# Mutating a minibinder against a YjbQ family protein

The target is a YjbQ family protein from the TACK group.

Target sequence: MKVHSASFAFDTEGEFGIVEITGRVEEAVKDSGVGEGIAVVFAGHATGVIVLNEFDYALLEDLKAFMERLAPESPGYNHPVNADAHLRSMLFTPSRVIPVHDGRLGLGTWQSLYWVEAERRPRRRRVEVTVIGEPVSADKR

Starting binder: GSVDLSSEEIQALAERLARIIRSTPDPFLPGEELQERQRRMNERLAEALEKLARGDEEAAARELREAFREGAELAKAYQELPQ

Predicted starting complex, target first:
Amino acid sequence: MKVHSASFAFDTEGEFGIVEITGRVEEAVKDSGVGEGIAVVFAGHATGVIVLNEFDYALLEDLKAFMERLAPESPGYNHPVNADAHLRSMLFTPSRVIPVHDGRLGLGTWQSLYWVEAERRPRRRRVEVTVIGEPVSADKR
Amino acid sequence: GSVDLSSEEIQALAERLARIIRSTPDPFLPGEELQERQRRMNERLAEALEKLARGDEEAAARELREAFREGAELAKAYQELPQ
């Protein structure tokens, strides 16, 4: 049983900036030497949003419109600053739990991991990846 | 990489991971059976990590390995999902 932790950072443009992170998470899984296990992908931000879905620019435009309709900018929120971003994070969540199988993320063919910036301003964001599981078989190395 | 963690560090990490998993909502997946299997795997992982957080390493390891096997089955099923 082994545990491997990694993290990476990136800048977002704000206003629903999108950052594809599948490759960075796959790299952490590869570096872990775990063959069978799980990867926990987590943003320790109060307004973090990590999506596991198809990475398609037309779909992403629909996602932006959807998030704006669900939690629009408004002076009427009780939380005084960036309430819309907090609500978006609550609905779409800052974490994913993904199987690791055969030394790789167990994603569907059409699934990707990406960050969606819920804040309306640029941010520096950090994602943590923790991989726990059984080591890759020596015969396969 | 493979930095040796103390028992206290492992227990703290296990507690943190269990909290993260329990706060991660069930994913939307096509079909009730696949969605339920994913939910059960996550619950089993969290329970095993809570045992690890209490220092029950042998029971936690057995339960984690079972959850990992379930995850492998899910990973295979996910490869067959349509667009």

All structures and effects on binding described here come from computation rather than measurement.

## Round 1: I20L

I20L, in the binder's first helix, is predicted to bind worse, so the starting design remains the running best. Both side chains rest against target Val40 and Phe42, but binder Leu13 loses target Thr130, and binder Lys76 loses target His101. Leucine branches farther from the backbone than isoleucine and may seat the helix less well.

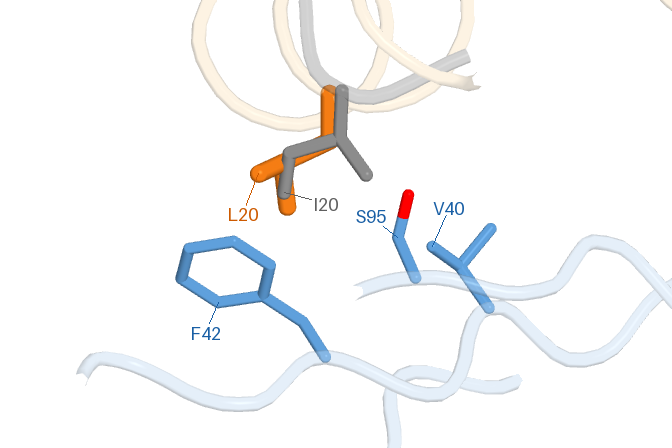
I20L, with the old side chain in gray, the new one in orange, and target Val40, Phe42 and Ser95 in blue. Only one of the repeated predictions is pictured each time, with dashes for its possible hydrogen bonds; the text goes by what most predictions agree on, which may be fewer bonds.

## Round 2: I21V

With I21V the modelled interaction gets stronger, and this variant becomes the running best. In helix 1, isoleucine touches target Val40 and Val97, while valine keeps only Val97. Binder Gln38 gains a hydrogen bond to the target's Val97 backbone, and binder Met41 reaches target Ile38 and Val97, although binder Leu13 and Arg65 lose some packing. The smaller side chain may let helix 2 settle closer.

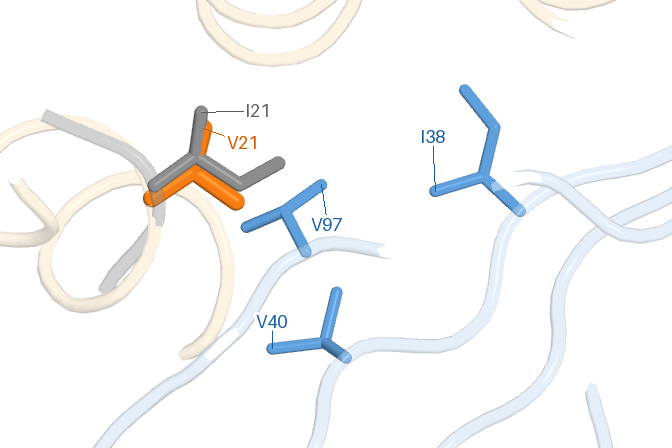
I21V beside target Ile38, Val40 and Val97.

## Round 3: M41F

M41F comes out behind in the prediction and is dropped. Methionine in helix 2 spans target Ile38, Val97 and Pro99, whereas phenylalanine meets only Ile38. Binder Gln38 and Asn42 also lose their contacts with target Val97. A flexible chain seems to follow this hydrophobic surface better than a rigid ring.

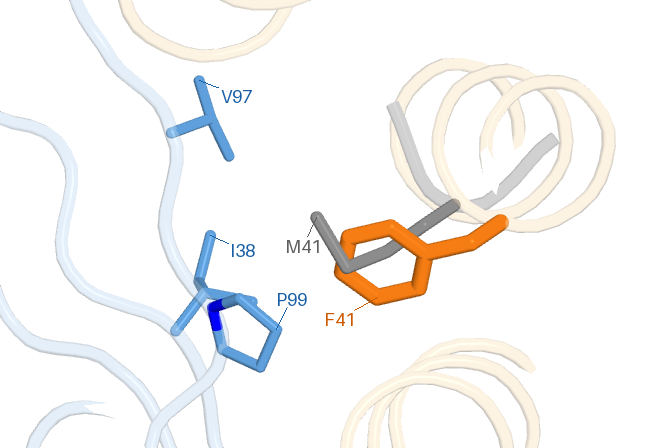
M41F with target Ile38, Val97 and Pro99.

## Round 4: A61E

A61E leaves predicted binding about the same and is not retained. Alanine in helix 3 only grazes target Met1, and the longer glutamate lies against it, but the added contact brings no evident benefit.

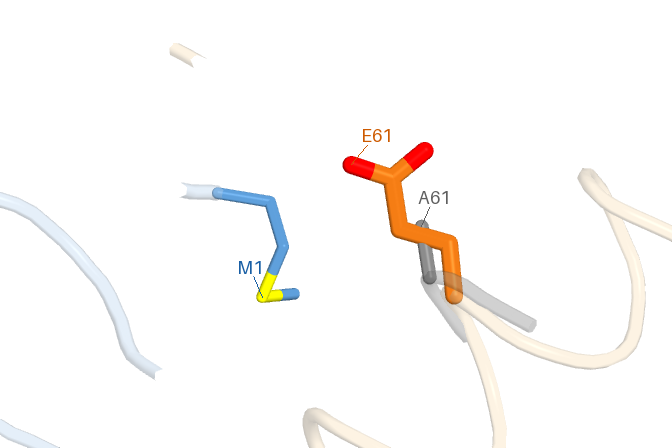
A61E next to target Met1.

## Round 5: G71F

G71F is expected to reduce affinity sharply, so glycine stays. Glycine in helix 3 hardly reaches target Pro99, while phenylalanine presses against both Pro99 and Ile38. Meanwhile, binder Met41 loses target Ile38, and binder Gln38 loses its hydrogen bond. Despite some gains elsewhere, the ring probably acts as a wedge.

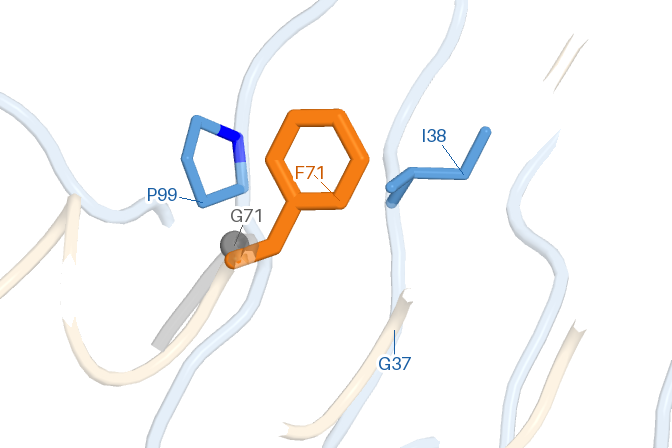
G71F with target Gly37, Ile38 and Pro99.

## Round 6: F68Y

F68Y underperforms in silico and is set aside. Phenylalanine in helix 3 sits among target Met1, Glu36 to Ile38, and Ile132 to Glu134. Tyrosine keeps all but Met1 and hydrogen-bonds to the target's Gly133 backbone, while the bond from binder Gln38 disappears. The new bond may not repay the cost of burying a hydroxyl group.

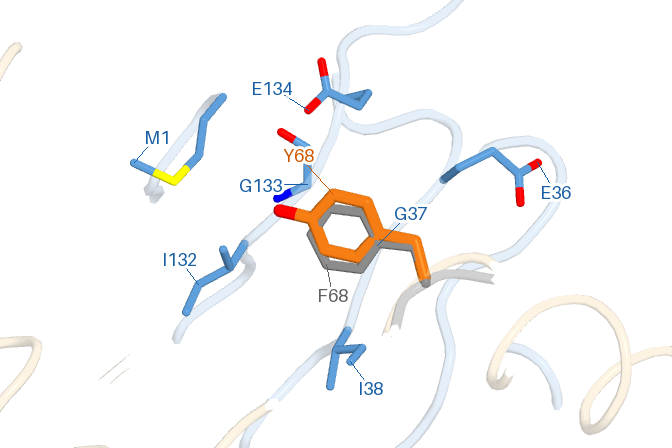
F68Y among target Met1, Glu36 to Ile38, and Ile132 to Glu134.

## Round 7: Q79D

The modelled interaction gets much weaker with Q79D, and the running best stands. Glutamine, late in helix 3, hydrogen-bonds to the backbone of target Leu107, which aspartate scarcely reaches. Aspartate is shorter, charged and lacks an amide donor, any of which could explain the loss. Binder Ala75 also loses target Pro99.

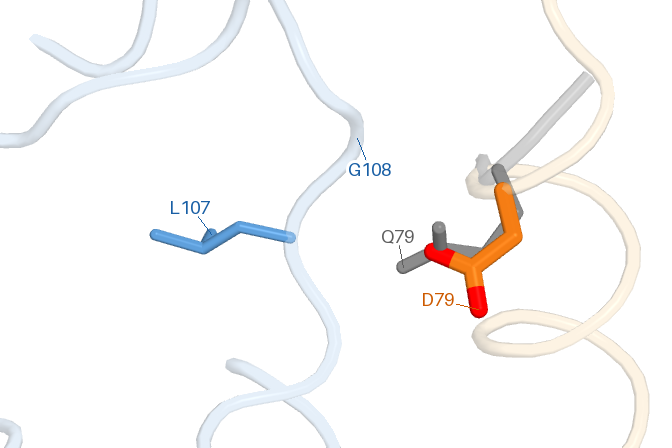
Q79D near target Leu107 and Gly108.

## Round 8: L64F

L64F comes out ahead in the prediction and joins I21V in the running best. Both side chains contact target Met1 and Ile132 from helix 3. Some contacts elsewhere disappear, including the salt bridge from binder Arg65 to target Glu134. The larger ring may cover the hydrophobic patch more fully, but the contacts alone do not explain the gain.

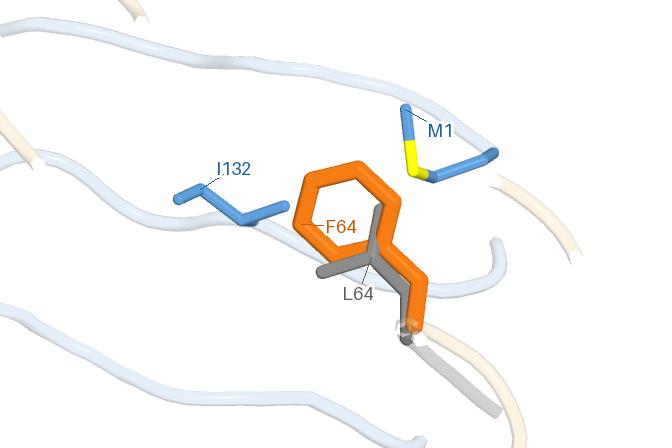
L64F beside target Met1 and Ile132.

## Round 9: L45A

L45A is predicted to bind worse and is not kept. Leucine in helix 2 leans on target Ile38, which alanine only brushes. The lost hydrophobic contact apparently outweighs the return of binder Phe68 to target Glu36 and of binder Ala72 to target His101.

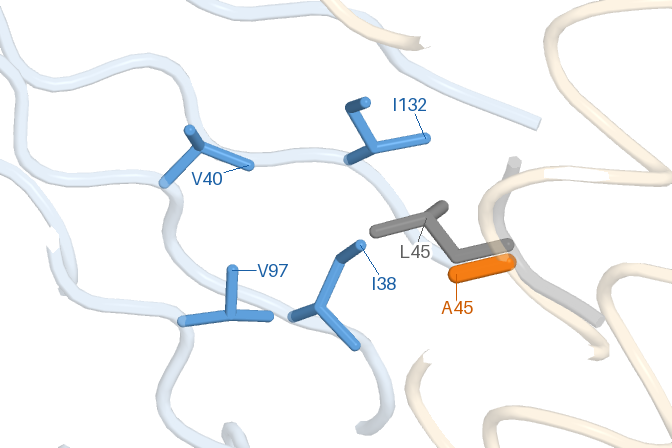
L45A with target Ile38, Val40, Val97 and Ile132.

## Round 10: F68Y

Now made alongside binder Phe64, F68Y comes out behind in the prediction and is discarded. Tyrosine again loses target Met1, this time without gaining a hydrogen bond, and binder Tyr78 loses target Pro99. The site seems to suit an unsubstituted ring in either background.

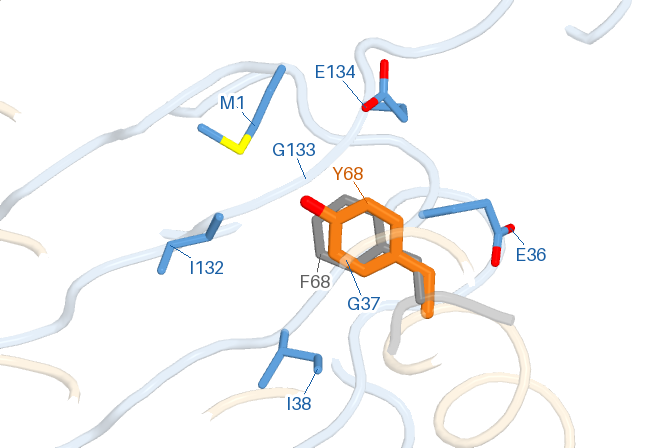
F68Y with target Met1, Glu36 to Ile38, and Ile132 to Glu134.

## Round 11: L49I

L49I underperforms by a wide margin in silico, so leucine remains. Either residue in helix 2 makes only marginal contact with target Ile132, which leaves the result unexplained. One possibility is that beta branching disturbs the helix or the binder's own core.

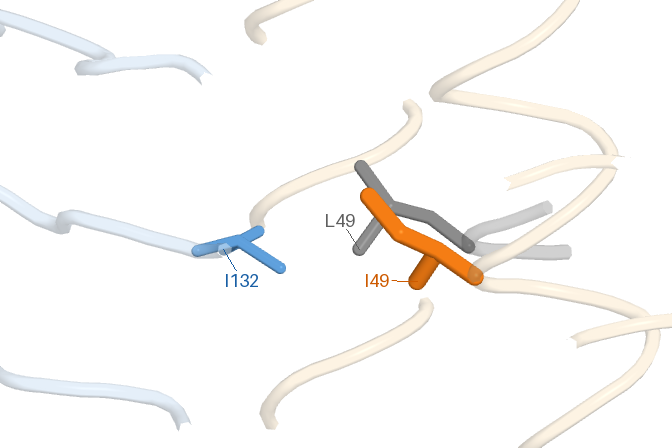
L49I near target Ile132.

## Round 12: M41F

In the I21V/L64F background, M41F makes the modelled interaction far weaker and is rejected. As before, the ring keeps target Ile38 but gives up Val97 and Pro99, and binder Gln38 and Asn42 lose their hold on target Val97. The repetition suggests that methionine supports a whole group of neighbouring contacts.

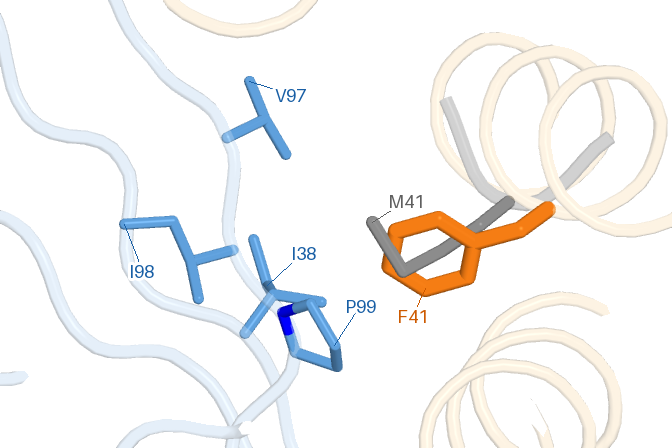
M41F with target Ile38 and Val97 to Pro99.

## Round 13: F68N

F68N is expected to reduce affinity greatly and is not carried forward. Asparagine hydrogen-bonds to the backbone of target Glu36 and Gly37, but forfeits the ring's contacts with target Met1, Ile38 and Ile132 to Glu134. Polar bonds appear to be a poor substitute for broad nonpolar coverage here.

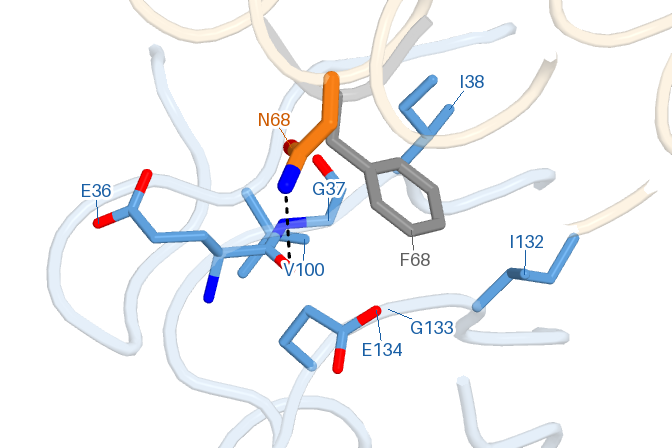
F68N among target Glu36 to Ile38, Val100, and Ile132 to Glu134.

## Round 14: L13Q

L13Q outperforms the running best in silico and is kept, giving L13Q/I21V/L64F. Leucine in helix 1 only skims target Val3 and Ser5, and glutamine has no lasting target contact.

The new interactions arise at the binder's N-terminus, which pairs as a strand with the target's first strand. Backbone hydrogen bonds join binder Gly1 to target Ser5 and binder Val3 to target Val3, while binder Ser2 hydrogen-bonds to target His4. The benefit is probably indirect, with the replacement of leucine making this pairing easier.

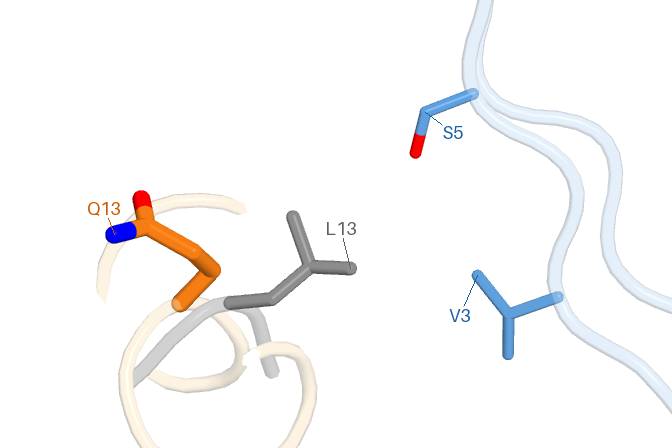
L13Q near target Val3 and Ser5.

## Round 15: S2E

With S2E the design is predicted to bind worse, and serine stays. Glutamate touches target Lys2 in place of serine's hydrogen bond and packing with target His4. The backbone bond between binder Val3 and target Val3 also goes. Approaching an opposite charge apparently does not make up for a loosened strand.

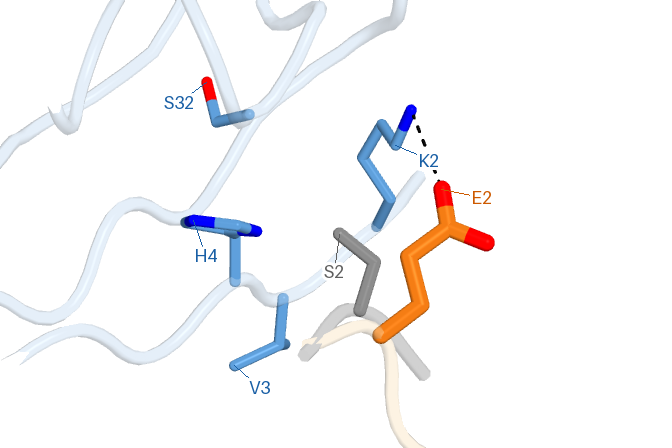
S2E with target Lys2, Val3, His4 and Ser32.

## Round 16: G71V

G71V comes out far behind in the prediction and is dropped. Valine meets target Ile38 and Pro99 where glycine only grazes Pro99, suggesting that even moderate bulk crowds this spot. The binder's N-terminal strand also shifts register, pairing its Gly1 with target Ser7 and its Val3 with target Ser5.

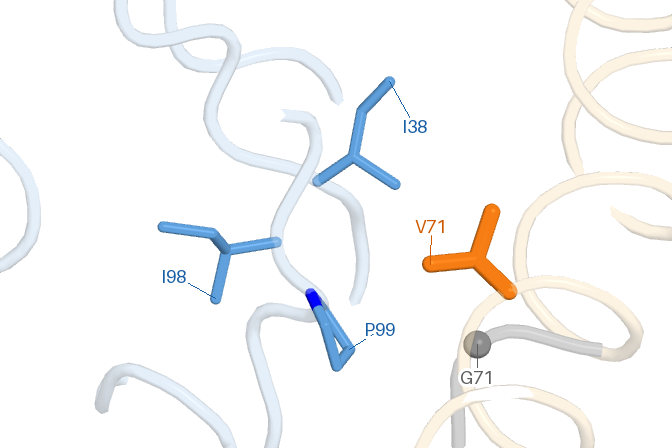
G71V beside target Ile38, Ile98 and Pro99.

## Round 17: V3A

Predicted affinity is essentially unchanged by V3A, and the running best keeps valine. The backbone at this position switches from target Val3 to target Ser5, and binder Gly1 moves to target Ser7. Binder Asp4 gains a salt bridge with target Lys2, while binder Leu5 and Arg65 lose target Met1. These changes seem to balance, as is plausible for a pairing made mainly through the backbone.

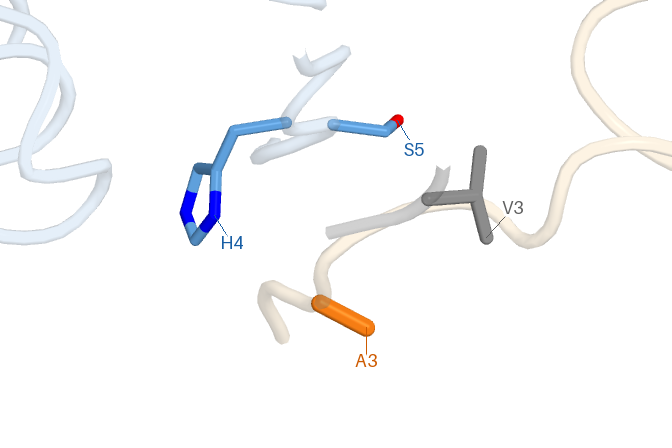
V3A, with the old binder overlaid on the new pose, beside target His4 and Ser5.

## Round 18: G71W

The modelled interaction gets much weaker with G71W, which is not adopted. Tryptophan extends glycine's faint contact with target Pro99 across Ile38, Val97, Ile98 and Pro99, and the binder's strand shifts register. Because a similar shift accompanies V3A without a clear penalty, crowding by the indole ring is the likelier cause.

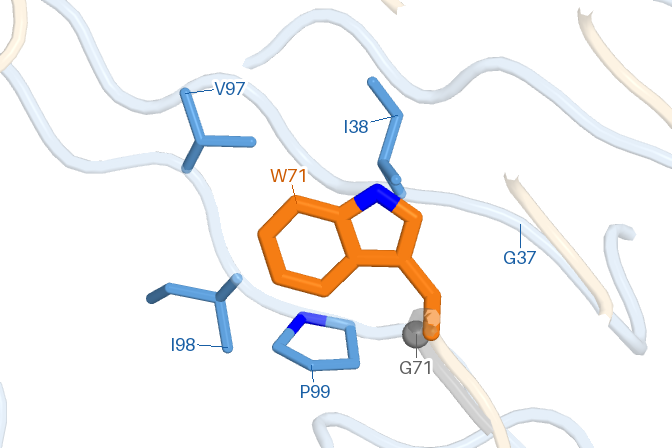
G71W with target Gly37, Ile38 and Val97 to Pro99.

## Round 19: G71Y

G71Y is predicted to bind far worse, leaving the running best unchanged. Unlike glycine, tyrosine lies against target Ile38, Val97 and Pro99, and the binder's strand slides again. Every replacement tried here adds local contact yet fares much worse, which suggests that helix 3 needs to approach the target closely.

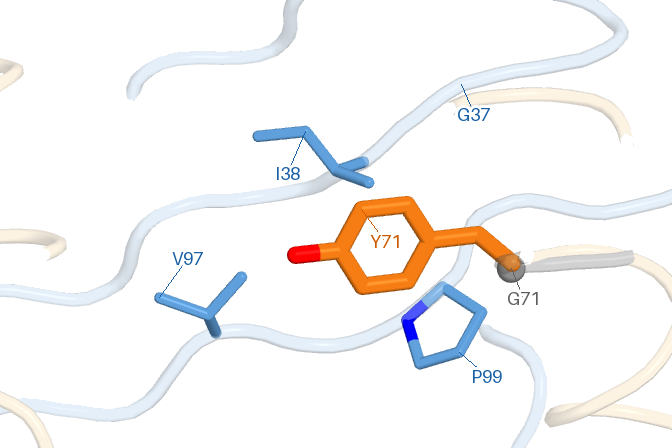
G71Y with target Gly37, Ile38, Val97 and Pro99.

## The resulting design: L13Q/I21V/L64F

The best design overall carries L13Q/I21V/L64F. It is predicted to bind far better than the starting design, and its interface is modelled with confidence.

Final binder: GSVDLSSEEIQAQAERLARIVRSTPDPFLPGEELQERQRRMNERLAEALEKLARGDEEAAAREFREAFREGAELAKAYQELPQ

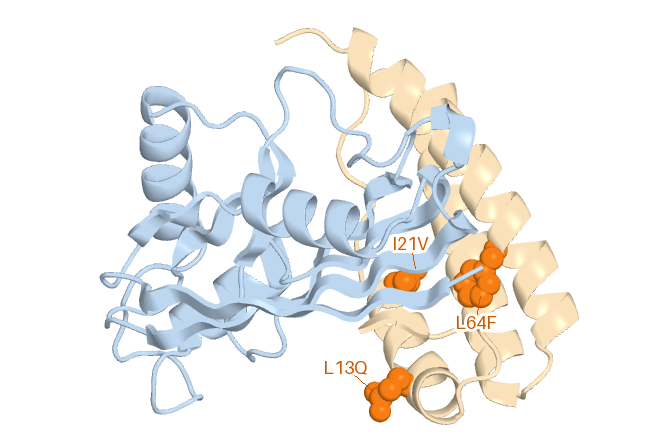
The whole final complex, with the target in pale blue, the binder in pale orange, and side chains that differ from the start as orange spheres.

## What this target wants from a binder

The predictions favor well-fitted hydrophobic side chains over target Met1, Ile38, Val40, Phe42, Val97, Pro99 and Ile132. On the binder, this means phenylalanine at 64 and 68, flexible methionine at 41, leucine at 45, isoleucine at 20 and the smaller valine at 21.

Around that core, they favor hydrogen bonds to the target's backbone, from binder Gln38 to target Val97 and from the binder's N-terminal strand to the target's first strand. That pairing appears with polar glutamine at binder position 13 and fares better with serine than glutamate at 2. Glutamine is also preferred to aspartate at binder position 79, although its bond to target Leu107 is not among the final design's contacts.

The binder changes that the predictions argue against are bulk at Gly71, a ring at Met41, tyrosine or asparagine at Phe68, truncation of Leu45, and altered branching at Ile20 or Leu49. Overall, they favor side chains that fit the available space and preserve the hydrophobic core over those that simply touch more of the target.